Engineer: What is the target, and where does the binder sit on it?

Analyst: It is a response regulator receiver domain protein from Acetobacteraceae, and the sequence may be just one domain. The site is a largely hydrophobic helix face and a neighbouring loop. The structures and outcomes here are all computed, with nothing measured at the bench.

Engineer: The binder is a nanobody, numbered sequentially along its chain.

The target sequence is: MVAHLPDDDTQPTILVVEDETVVRMVTVAMLEDMGFRAEEAANANAAIACLNPARGRPRAVLLDINVPGAQGRDMVSEIRAVWPDLPVVIASGADPEELRLRFRGRQQIDILPKPYANAELRDALGRLGL

The starting design is: EVQLVESGGGLVQPGGSLRLSCAASGRTSSLIVMAWFRQAPGQEREFVAGILVPVDYPLYADSVRGRFTNSRDNSKNTLYLQMNSLRAEDTAVYYCAATELVDGSRHRREDFYDYWGQGTLVTVSS

Co-folded model of the target and the binder:
């Protein structure tokens, strides 16, 4: 028997936005081992669809800013148009200093360079209060 | 850190089978990928097979798909490689490798792995 419950105060949900299947699978497993529920999106439009208020507010988003459909979009602003203060971890292979400059002045953003280990993911979430 | 020890290599006839083992010890709980590479004389090391440890998801090189099977014994931190229908071109030293990092495509590259065993020789007689 499987219960399909929305996320609540017993198991917070992280939305994982990642198009590479290997990275997404492993990241979900790491998050579940940390006590989170994970929802998955493989592209920008799927990510926005997962943020629908009827599905409940995730605790944070782990966002690869290079997923299909994200080019030319400010995904953090789109996410925050639905959930204004939603924490976001930016996962990227780009230079971390360039990313920090790009997101300078935005609150509750953390940068997670790819490739990453379990400890680095845990630390990024911890810096955002998770 | 992590130590890797391979075993199970030997001499086998074409069409035969061998099972390799890679025992991992030390701080193994953080491992993300365990893999087999092989190196024939005069060749570079090449990816053979791997497993995404957190999800037990196998990866195979095209040259061995359908003939080799990865599996893992979680309680022993041991990666197995069942090699069936062996061919002369499978002759090589087989190395176990491991990494703590997540990446989409680098799992097939030897420079992605920080931990390596000493290797075990597989000879397919020809």
């Amino acid at each position: 028997m499987v219960a399909h419950l929305p996320d609540d105060d017993t198991q917070p949900t992280i939305l994982v936005v990642e198009d590479e299947t290997v990275v997404r699978m492993v990241t979900v497993a790491m998050l579940e081992d940390m006590g989170f529920r994970a929802e998955e999106a493989a592209n920008a439009n799927a990510a926005i669809a997962c943020l629908n208020p009827a599905r409940g507010r995730p605790r944070a988003v782990l966002l690869d800013i290079n997923v299909p459909g994200a080019q030319g979009r400010d995904m953090v602003s789109e996410i925050r148009a639905v959930w204004p203060d939603l924490p976001v971890v930016i996962a990227s292979g780009a230079d971390p200093e360039e990313l920090r400059l790009r997101f300078r002045g935005r609150q509750q953003i953390d940068i997670l360079p790819k490739p990453y280990a379990n400890a680095e993911l845990r630390d990024a979430l911890g810096r955002l209060g998770l | 850190e992590v130590q890797l020890v391979e075993s199970g290599g030997g001499l086998v006839q074409p069409g035969g089978s061998l099972r390799l083992s890679c025992a991992a010890s030390g701080r193994t709980s953080s491992l993300i990928v365990m893999a087999w590479f092989r190196q024939a004389p005069g060749q570079e090391r090449e990816f053979v097979a791997g497993i995404l440890v957190p999800v037990d998801y196998p990866l195979y090189a095209d040259s061995v798909r359908g003939r080799f099977t990865n599996s893992r014994d979680n309680s022993k931190n041991t990666l197995y490689l069942q090699m069936n229908s062996l061919r002369a071109e499978d002759t090589a030293v087989y190395y176990c490798a491991a990494t703590e990092l997540v990446d989409g495509s680098r799992h097939r590259r030897e420079d992605f792995y920080d931990y390596w065993g000493q290797g075990t020789l597989v000879t397919v007689s020809s």

How do they meet?

Analyst: Binder I32 in CDR1 and L52, V55 and Y57 in CDR2 cover the target helix at V22, M25, V26 and M30. CDR3 spans that helix and the target loop around P115 and Y116. Each round mutates the binder and is compared with the reference, the best design so far.

Engineer: Round 1 is F112Y, in CDR3. What happens?

Analyst: The modelled interaction gets much weaker. F112 rests against target P115, a common pairing of an aromatic ring with proline. The tyrosine variant has no reliable placement on the target, so its contacts are unknown. The added hydroxyl may lack room or a hydrogen-bond partner.

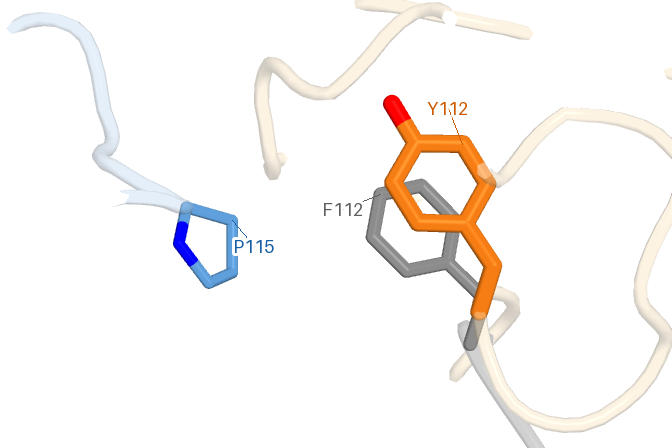
F112Y beside target P115, with the old side chain gray, the new one orange and target residues blue. Each close-up shows one of several predicted models, with close polar atoms joined by dashes; the text follows the consensus of the predictions, so the two can differ.

Engineer: What about L101H, also in CDR3?

Analyst: It weakens the modelled interaction sharply. L101 lies against target P115 and Y116, and with histidine the binding position becomes uncertain. A flat, polar ring is probably a poor substitute for leucine on those largely nonpolar surfaces.

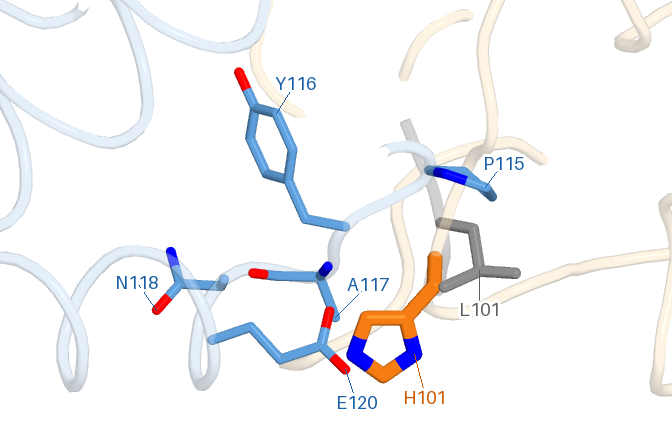
L101H laid onto the earlier design's pose, near target P115, Y116 and A117.

Engineer: Round 3 makes G104K, further along CDR3.

Analyst: The modelled interaction is far weaker. G104 only grazes target E20, V22 and V23. Lysine could in principle pair with the glutamate, but no dependable complex emerges. It may crowd the valines, or the loop may miss glycine's flexibility.

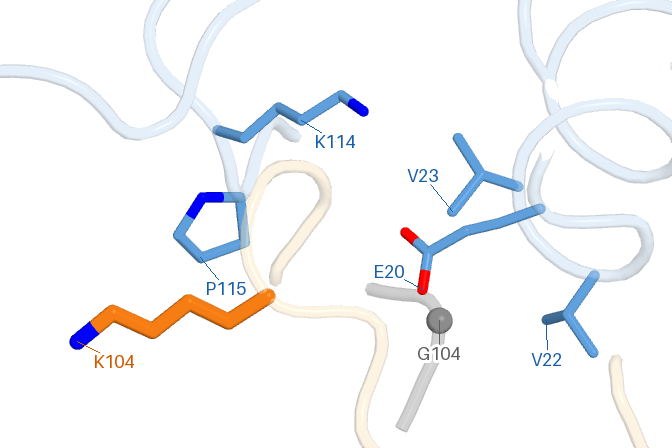
G104K laid onto the earlier design's pose, near target E20, V22 and V23.

Engineer: And V102R with R106K, both in CDR3?

Analyst: Together they leave the modelled interaction much weaker. V102 contacts target V23, V26 and M30, and its backbone hydrogen-bonds to the backbone of target Y116. R106 just brushes target P115. The variant's placement is uncertain. I suspect the charge introduced among hydrophobic residues at 102, though neither mutation is isolated.

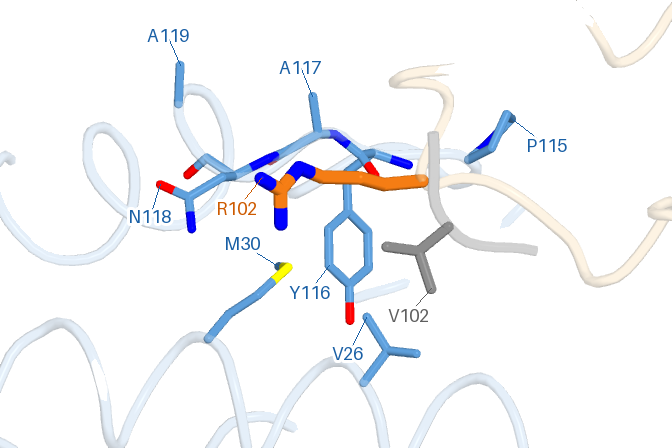
V102R laid onto the earlier design's pose, near target V26, M30 and Y116.

Engineer: Round 5 combines I32Y in CDR1 with E100Q in CDR3.

Analyst: There is a large drop in the modelled interaction. I32 sits against target V26 and M30, while E100 skims target Y116, A117 and N118. Tyrosine adds bulk and glutamine removes a charge, but without a trustworthy pose I cannot say which matters.

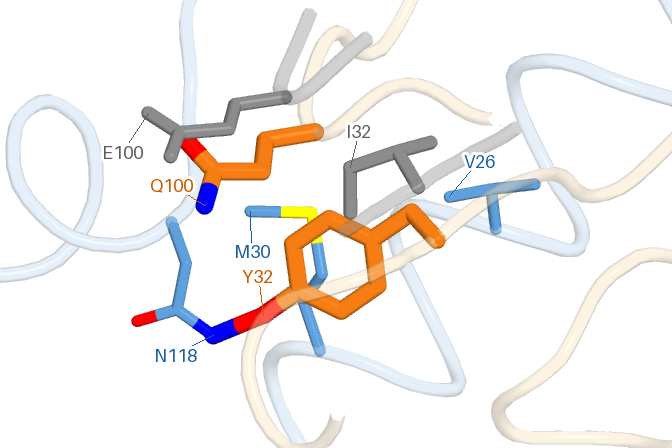
I32Y and E100Q, with target V26, M30 and N118.

Engineer: How do L101K and G104K do together?

Analyst: The modelled interaction is again much weaker, and the binder has no settled position. Lysine puts a charge where L101 meets target P115 and Y116. But G104K causes a large loss alone, so this says little about L101K.

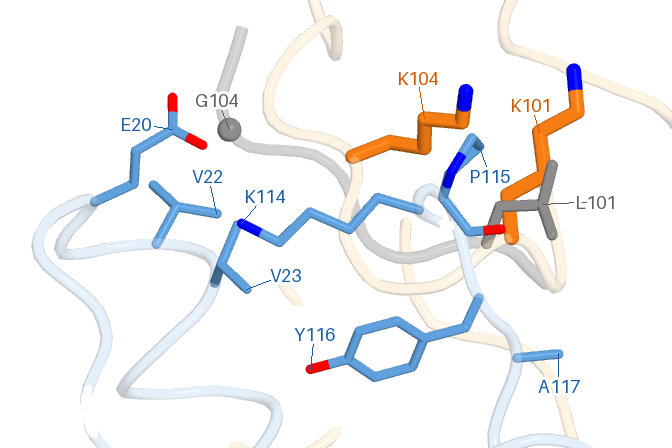
L101K and G104K laid onto the earlier design's pose, near target E20, V22, V23, P115 and Y116.

Engineer: Round 7 pairs I32K with L101F.

Analyst: That weakens the modelled interaction greatly. Lysine brings charge to the binder's contact with target V26 and M30, and phenylalanine brings a rigid ring to its contact with target P115 and Y116. Either could upset the fit, and the pose is too uncertain to separate them.

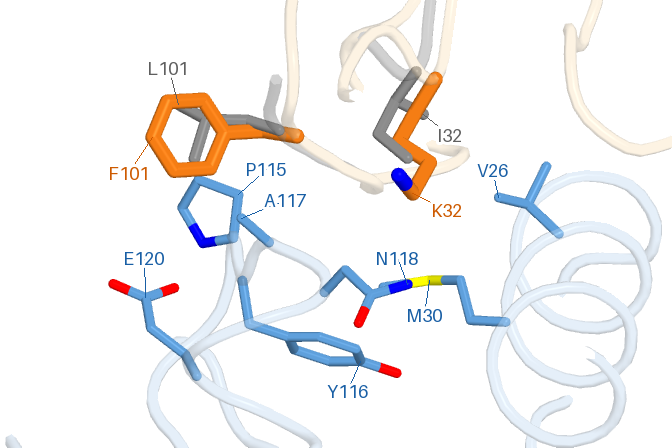
I32K and L101F, with target V26, M30, P115 and Y116.

Engineer: What does V55F do in CDR2?

Analyst: It makes the modelled interaction far weaker. V55 leans on target M25, and the variant cannot be placed with confidence. Both side chains are hydrophobic, so the likelier problem is the size or shape of the ring.

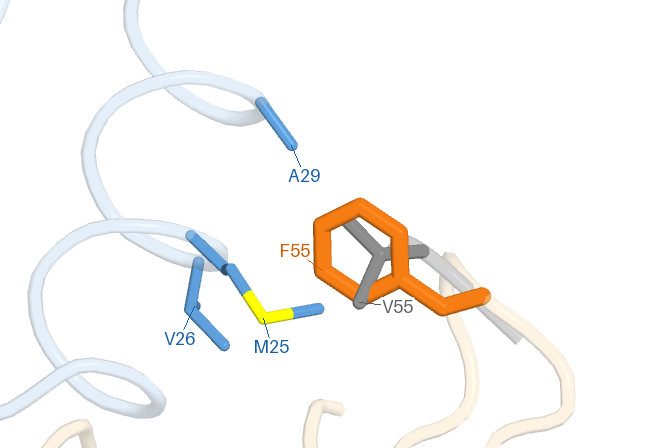
V55F beside target M25, V26 and A29.

Engineer: Round 9 is G104F.

Analyst: The modelled interaction gets weaker. A ring might seem suited to target V22 and V23, which glycine hardly reaches, but no reliable pose shows it settling there. The surrounding loop, as it stands, may not accommodate it.

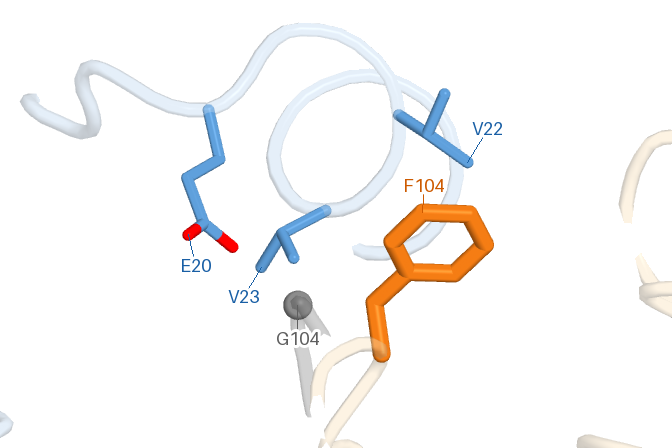
G104F beside target E20, V22 and V23.

Engineer: And L52I, in CDR2?

Analyst: A weaker modelled interaction results. L52 nestles against target V22 and V26, and the variant's placement is doubtful. Isoleucine has the same atoms but branches closer to the backbone, which suggests that shape matters here.

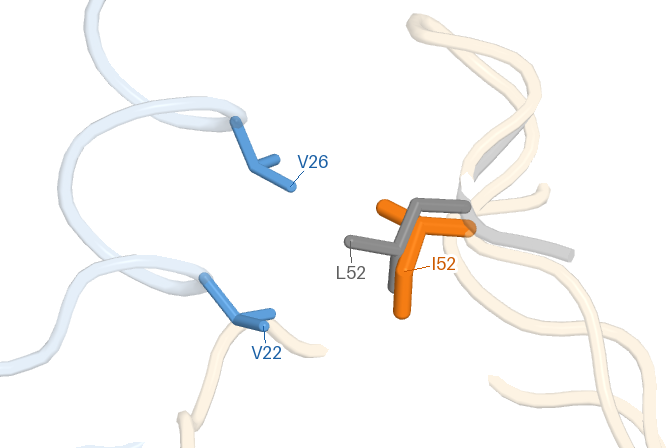
L52I beside target V22 and V26.

Engineer: Round 11 combines V55L and R106S.

Analyst: The modelled interaction falls off steeply, with no convincing pose. Leucine lengthens the side chain facing target M25, and serine removes a charged one that lightly touches target P115. The result is consistent with limited room at 55, but R106S could equally be responsible.

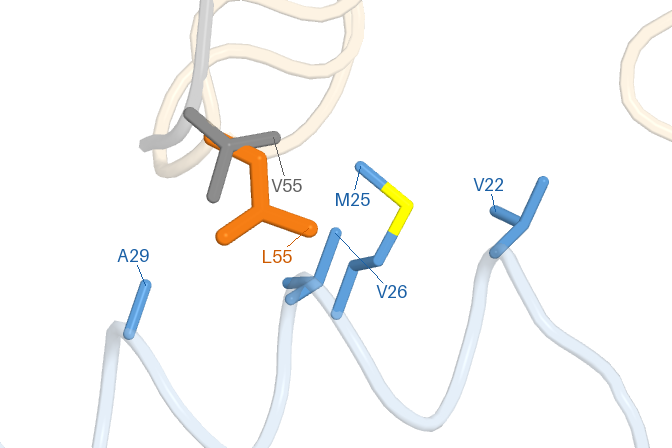
V55L laid onto the earlier design's pose, near target V22, M25, V26 and A29.

Engineer: What about R106I?

Analyst: The modelled interaction weakens, and the pose is unresolved. The arginine's marginal contact with target P115 does not explain that. It may instead help support the shape of CDR3.

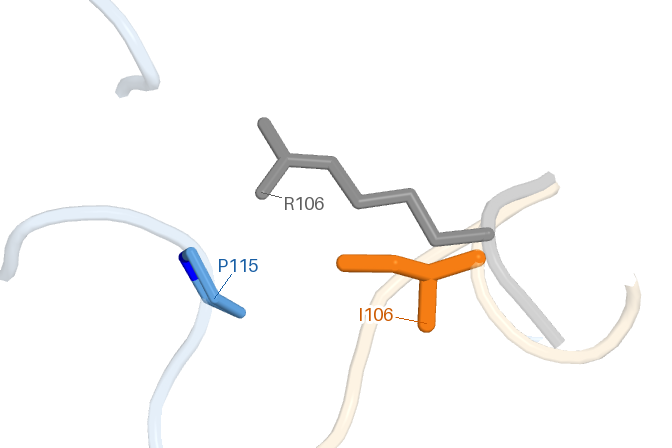
R106I beside target P115.

Engineer: Round 13 makes P54L in CDR2 and H107V in CDR3.

Analyst: This pair gives a much weaker modelled interaction. P54 only skirts target V26 and A29, H107 has no consistent target contact, and the variant has no firm placement. Proline restrains the backbone, so losing it might reshape CDR2, but the two effects are entangled.

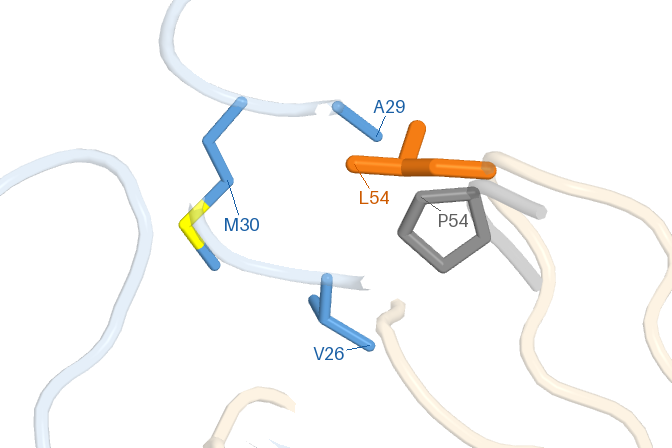
P54L beside target V26, A29 and M30.

Engineer: How does D103A fare, in CDR3?

Analyst: It leaves the modelled interaction weaker. D103 makes only glancing contact with target V22, V23 and P115, and the alanine variant's pose is uncertain. Those nonpolar neighbours offer no obvious reason to need aspartate, so perhaps it steadies the binder's own loop.

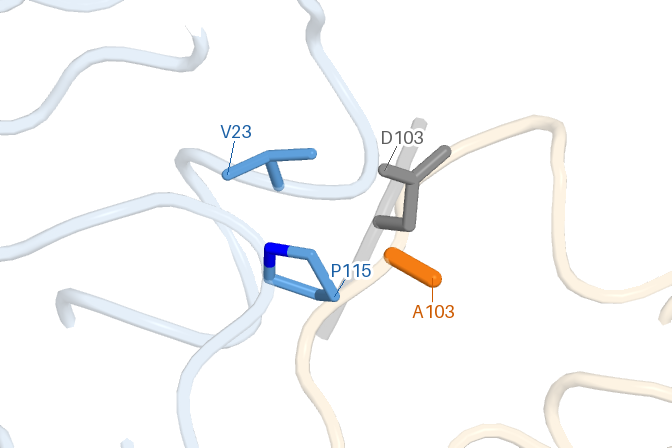
D103A beside target V23 and P115.

Engineer: Round 15 is F112I.

Analyst: The modelled interaction becomes far weaker, with no dependable pose. Isoleucine stays hydrophobic but gives up the flat face that meets target P115. Taken with F112Y, this suggests a preference for an aromatic ring without a polar tip.

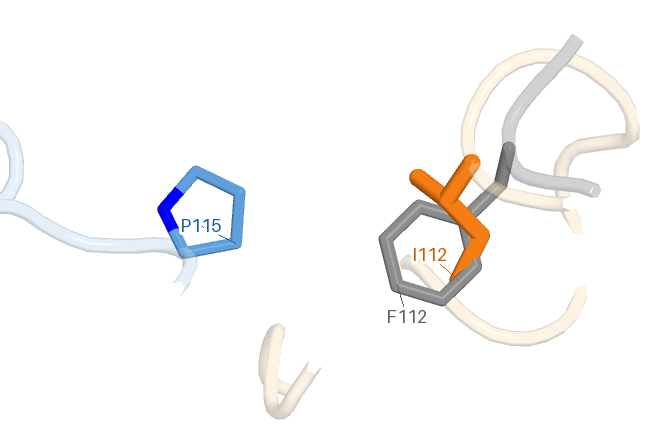
F112I beside target P115.

Engineer: And E100I?

Analyst: The modelled interaction gets stronger. Where glutamate only skims target Y116, A117 and N118, isoleucine makes a proper contact with target A117. A nonpolar side chain plausibly suits alanine's methyl group, and it avoids the cost of pulling a charge partly out of water. E100I is carried forward in the new reference.

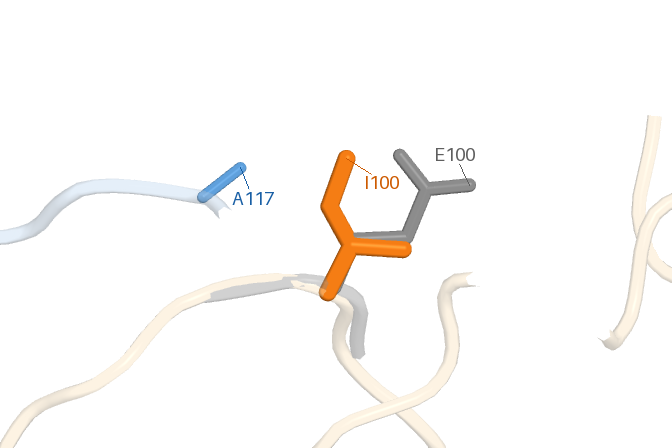
E100I beside target A117.

Engineer: Round 17 adds G104Y to that reference.

Analyst: It makes the modelled interaction much weaker. Glycine's light contact with target E20, V22 and V23 gives way to an uncertain pose. Like lysine and phenylalanine, tyrosine seems hard to accommodate at 104 with the neighbouring residues as they are.

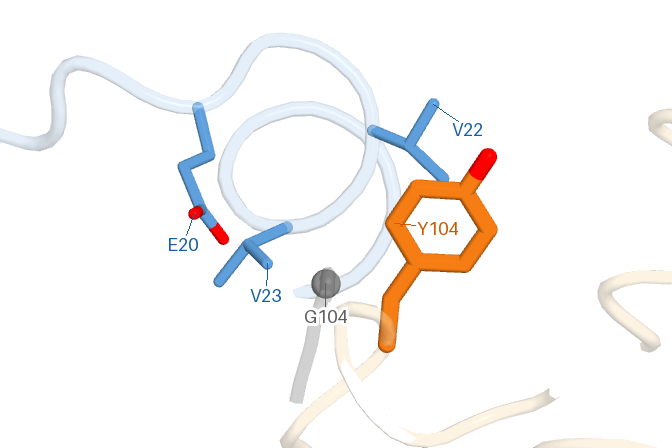
G104Y beside target E20, V22 and V23.

Engineer: What about V102F together with G104Y?

Analyst: The modelled interaction gets much stronger. In the reference, V102 lies against target V23, V26 and Y116. F102 keeps the V23 and V26 packing and the backbone hydrogen bond to Y116. Y104 now settles against target V22 and V23, which glycine only grazes.

Contacts shift elsewhere too. Binder V55 gains target V26, Y57 gains target V22 and D103 gains target P115, while I32 loses target V26 and L52 loses target V22. Since G104Y alone is harmful, F102 may reseat the loop so that the tyrosine fits. V102F never appears alone, so its effect without Y104 is unknown. Both mutations are carried forward.

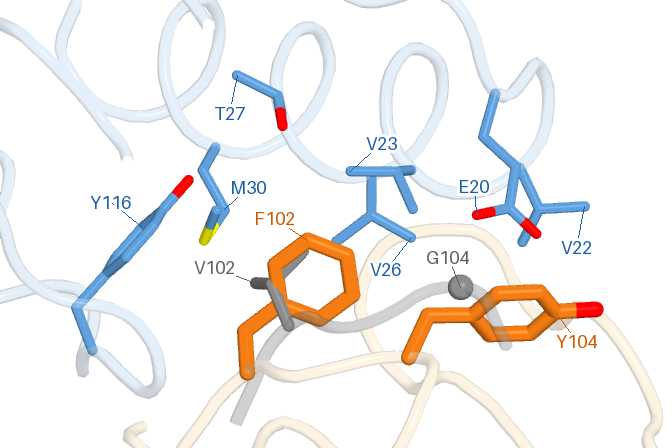
V102F and G104Y, with target V22, V23, V26 and Y116.

Engineer: Which design comes out best overall?

Analyst: The one carrying E100I, V102F and G104Y. Its modelled interaction is much stronger than the starting design's, and its interface is predicted with confidence.

Its sequence is: EVQLVESGGGLVQPGGSLRLSCAASGRTSSLIVMAWFRQAPGQEREFVAGILVPVDYPLYADSVRGRFTNSRDNSKNTLYLQMNSLRAEDTAVYYCAATILFDYSRHRREDFYDYWGQGTLVTVSS

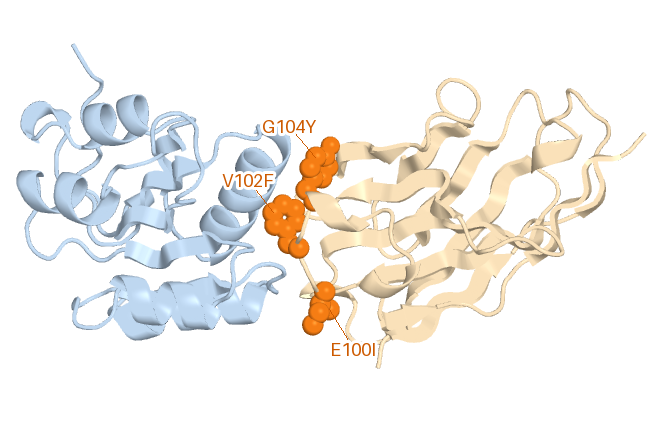
The whole final complex, with the target pale blue, the binder pale orange and the side chains that differ from the start as orange spheres.

Engineer: So what does this target want from a binder?

Analyst: The predictions favor hydrophobic coverage of both the helix and the loop, with CDR3 bridging them. On the helix, binder F102 covers target V23 and V26, and Y104 covers target V22 and V23, so those two aromatic residues are best kept as a pair. CDR2 adds L52 against target V26, a compact V55 against target M25 and V26, and Y57 against target V22.

On the loop, they favor a branched nonpolar residue at binder 100 for target A117, leucine at 101 for target P115, Y116 and A117, and phenylalanine at 112 for target P115. The backbone hydrogen bond from binder 102 to target Y116 persists from the starting design to the best one. Binder D103, which ends up against target P115, and R106 are worth retaining too, though the reasons are unclear.

The predictions argue against adding charged or polar groups at the hydrophobic contacts, although much of that evidence comes from paired mutations. They also disfavor a ring at binder 55, a large residue at 104 while 102 remains valine, and even conservative swaps such as L52I and F112Y. Hydrophobicity alone does not appear to be enough, because each side chain also has to fit the target and its own neighbours.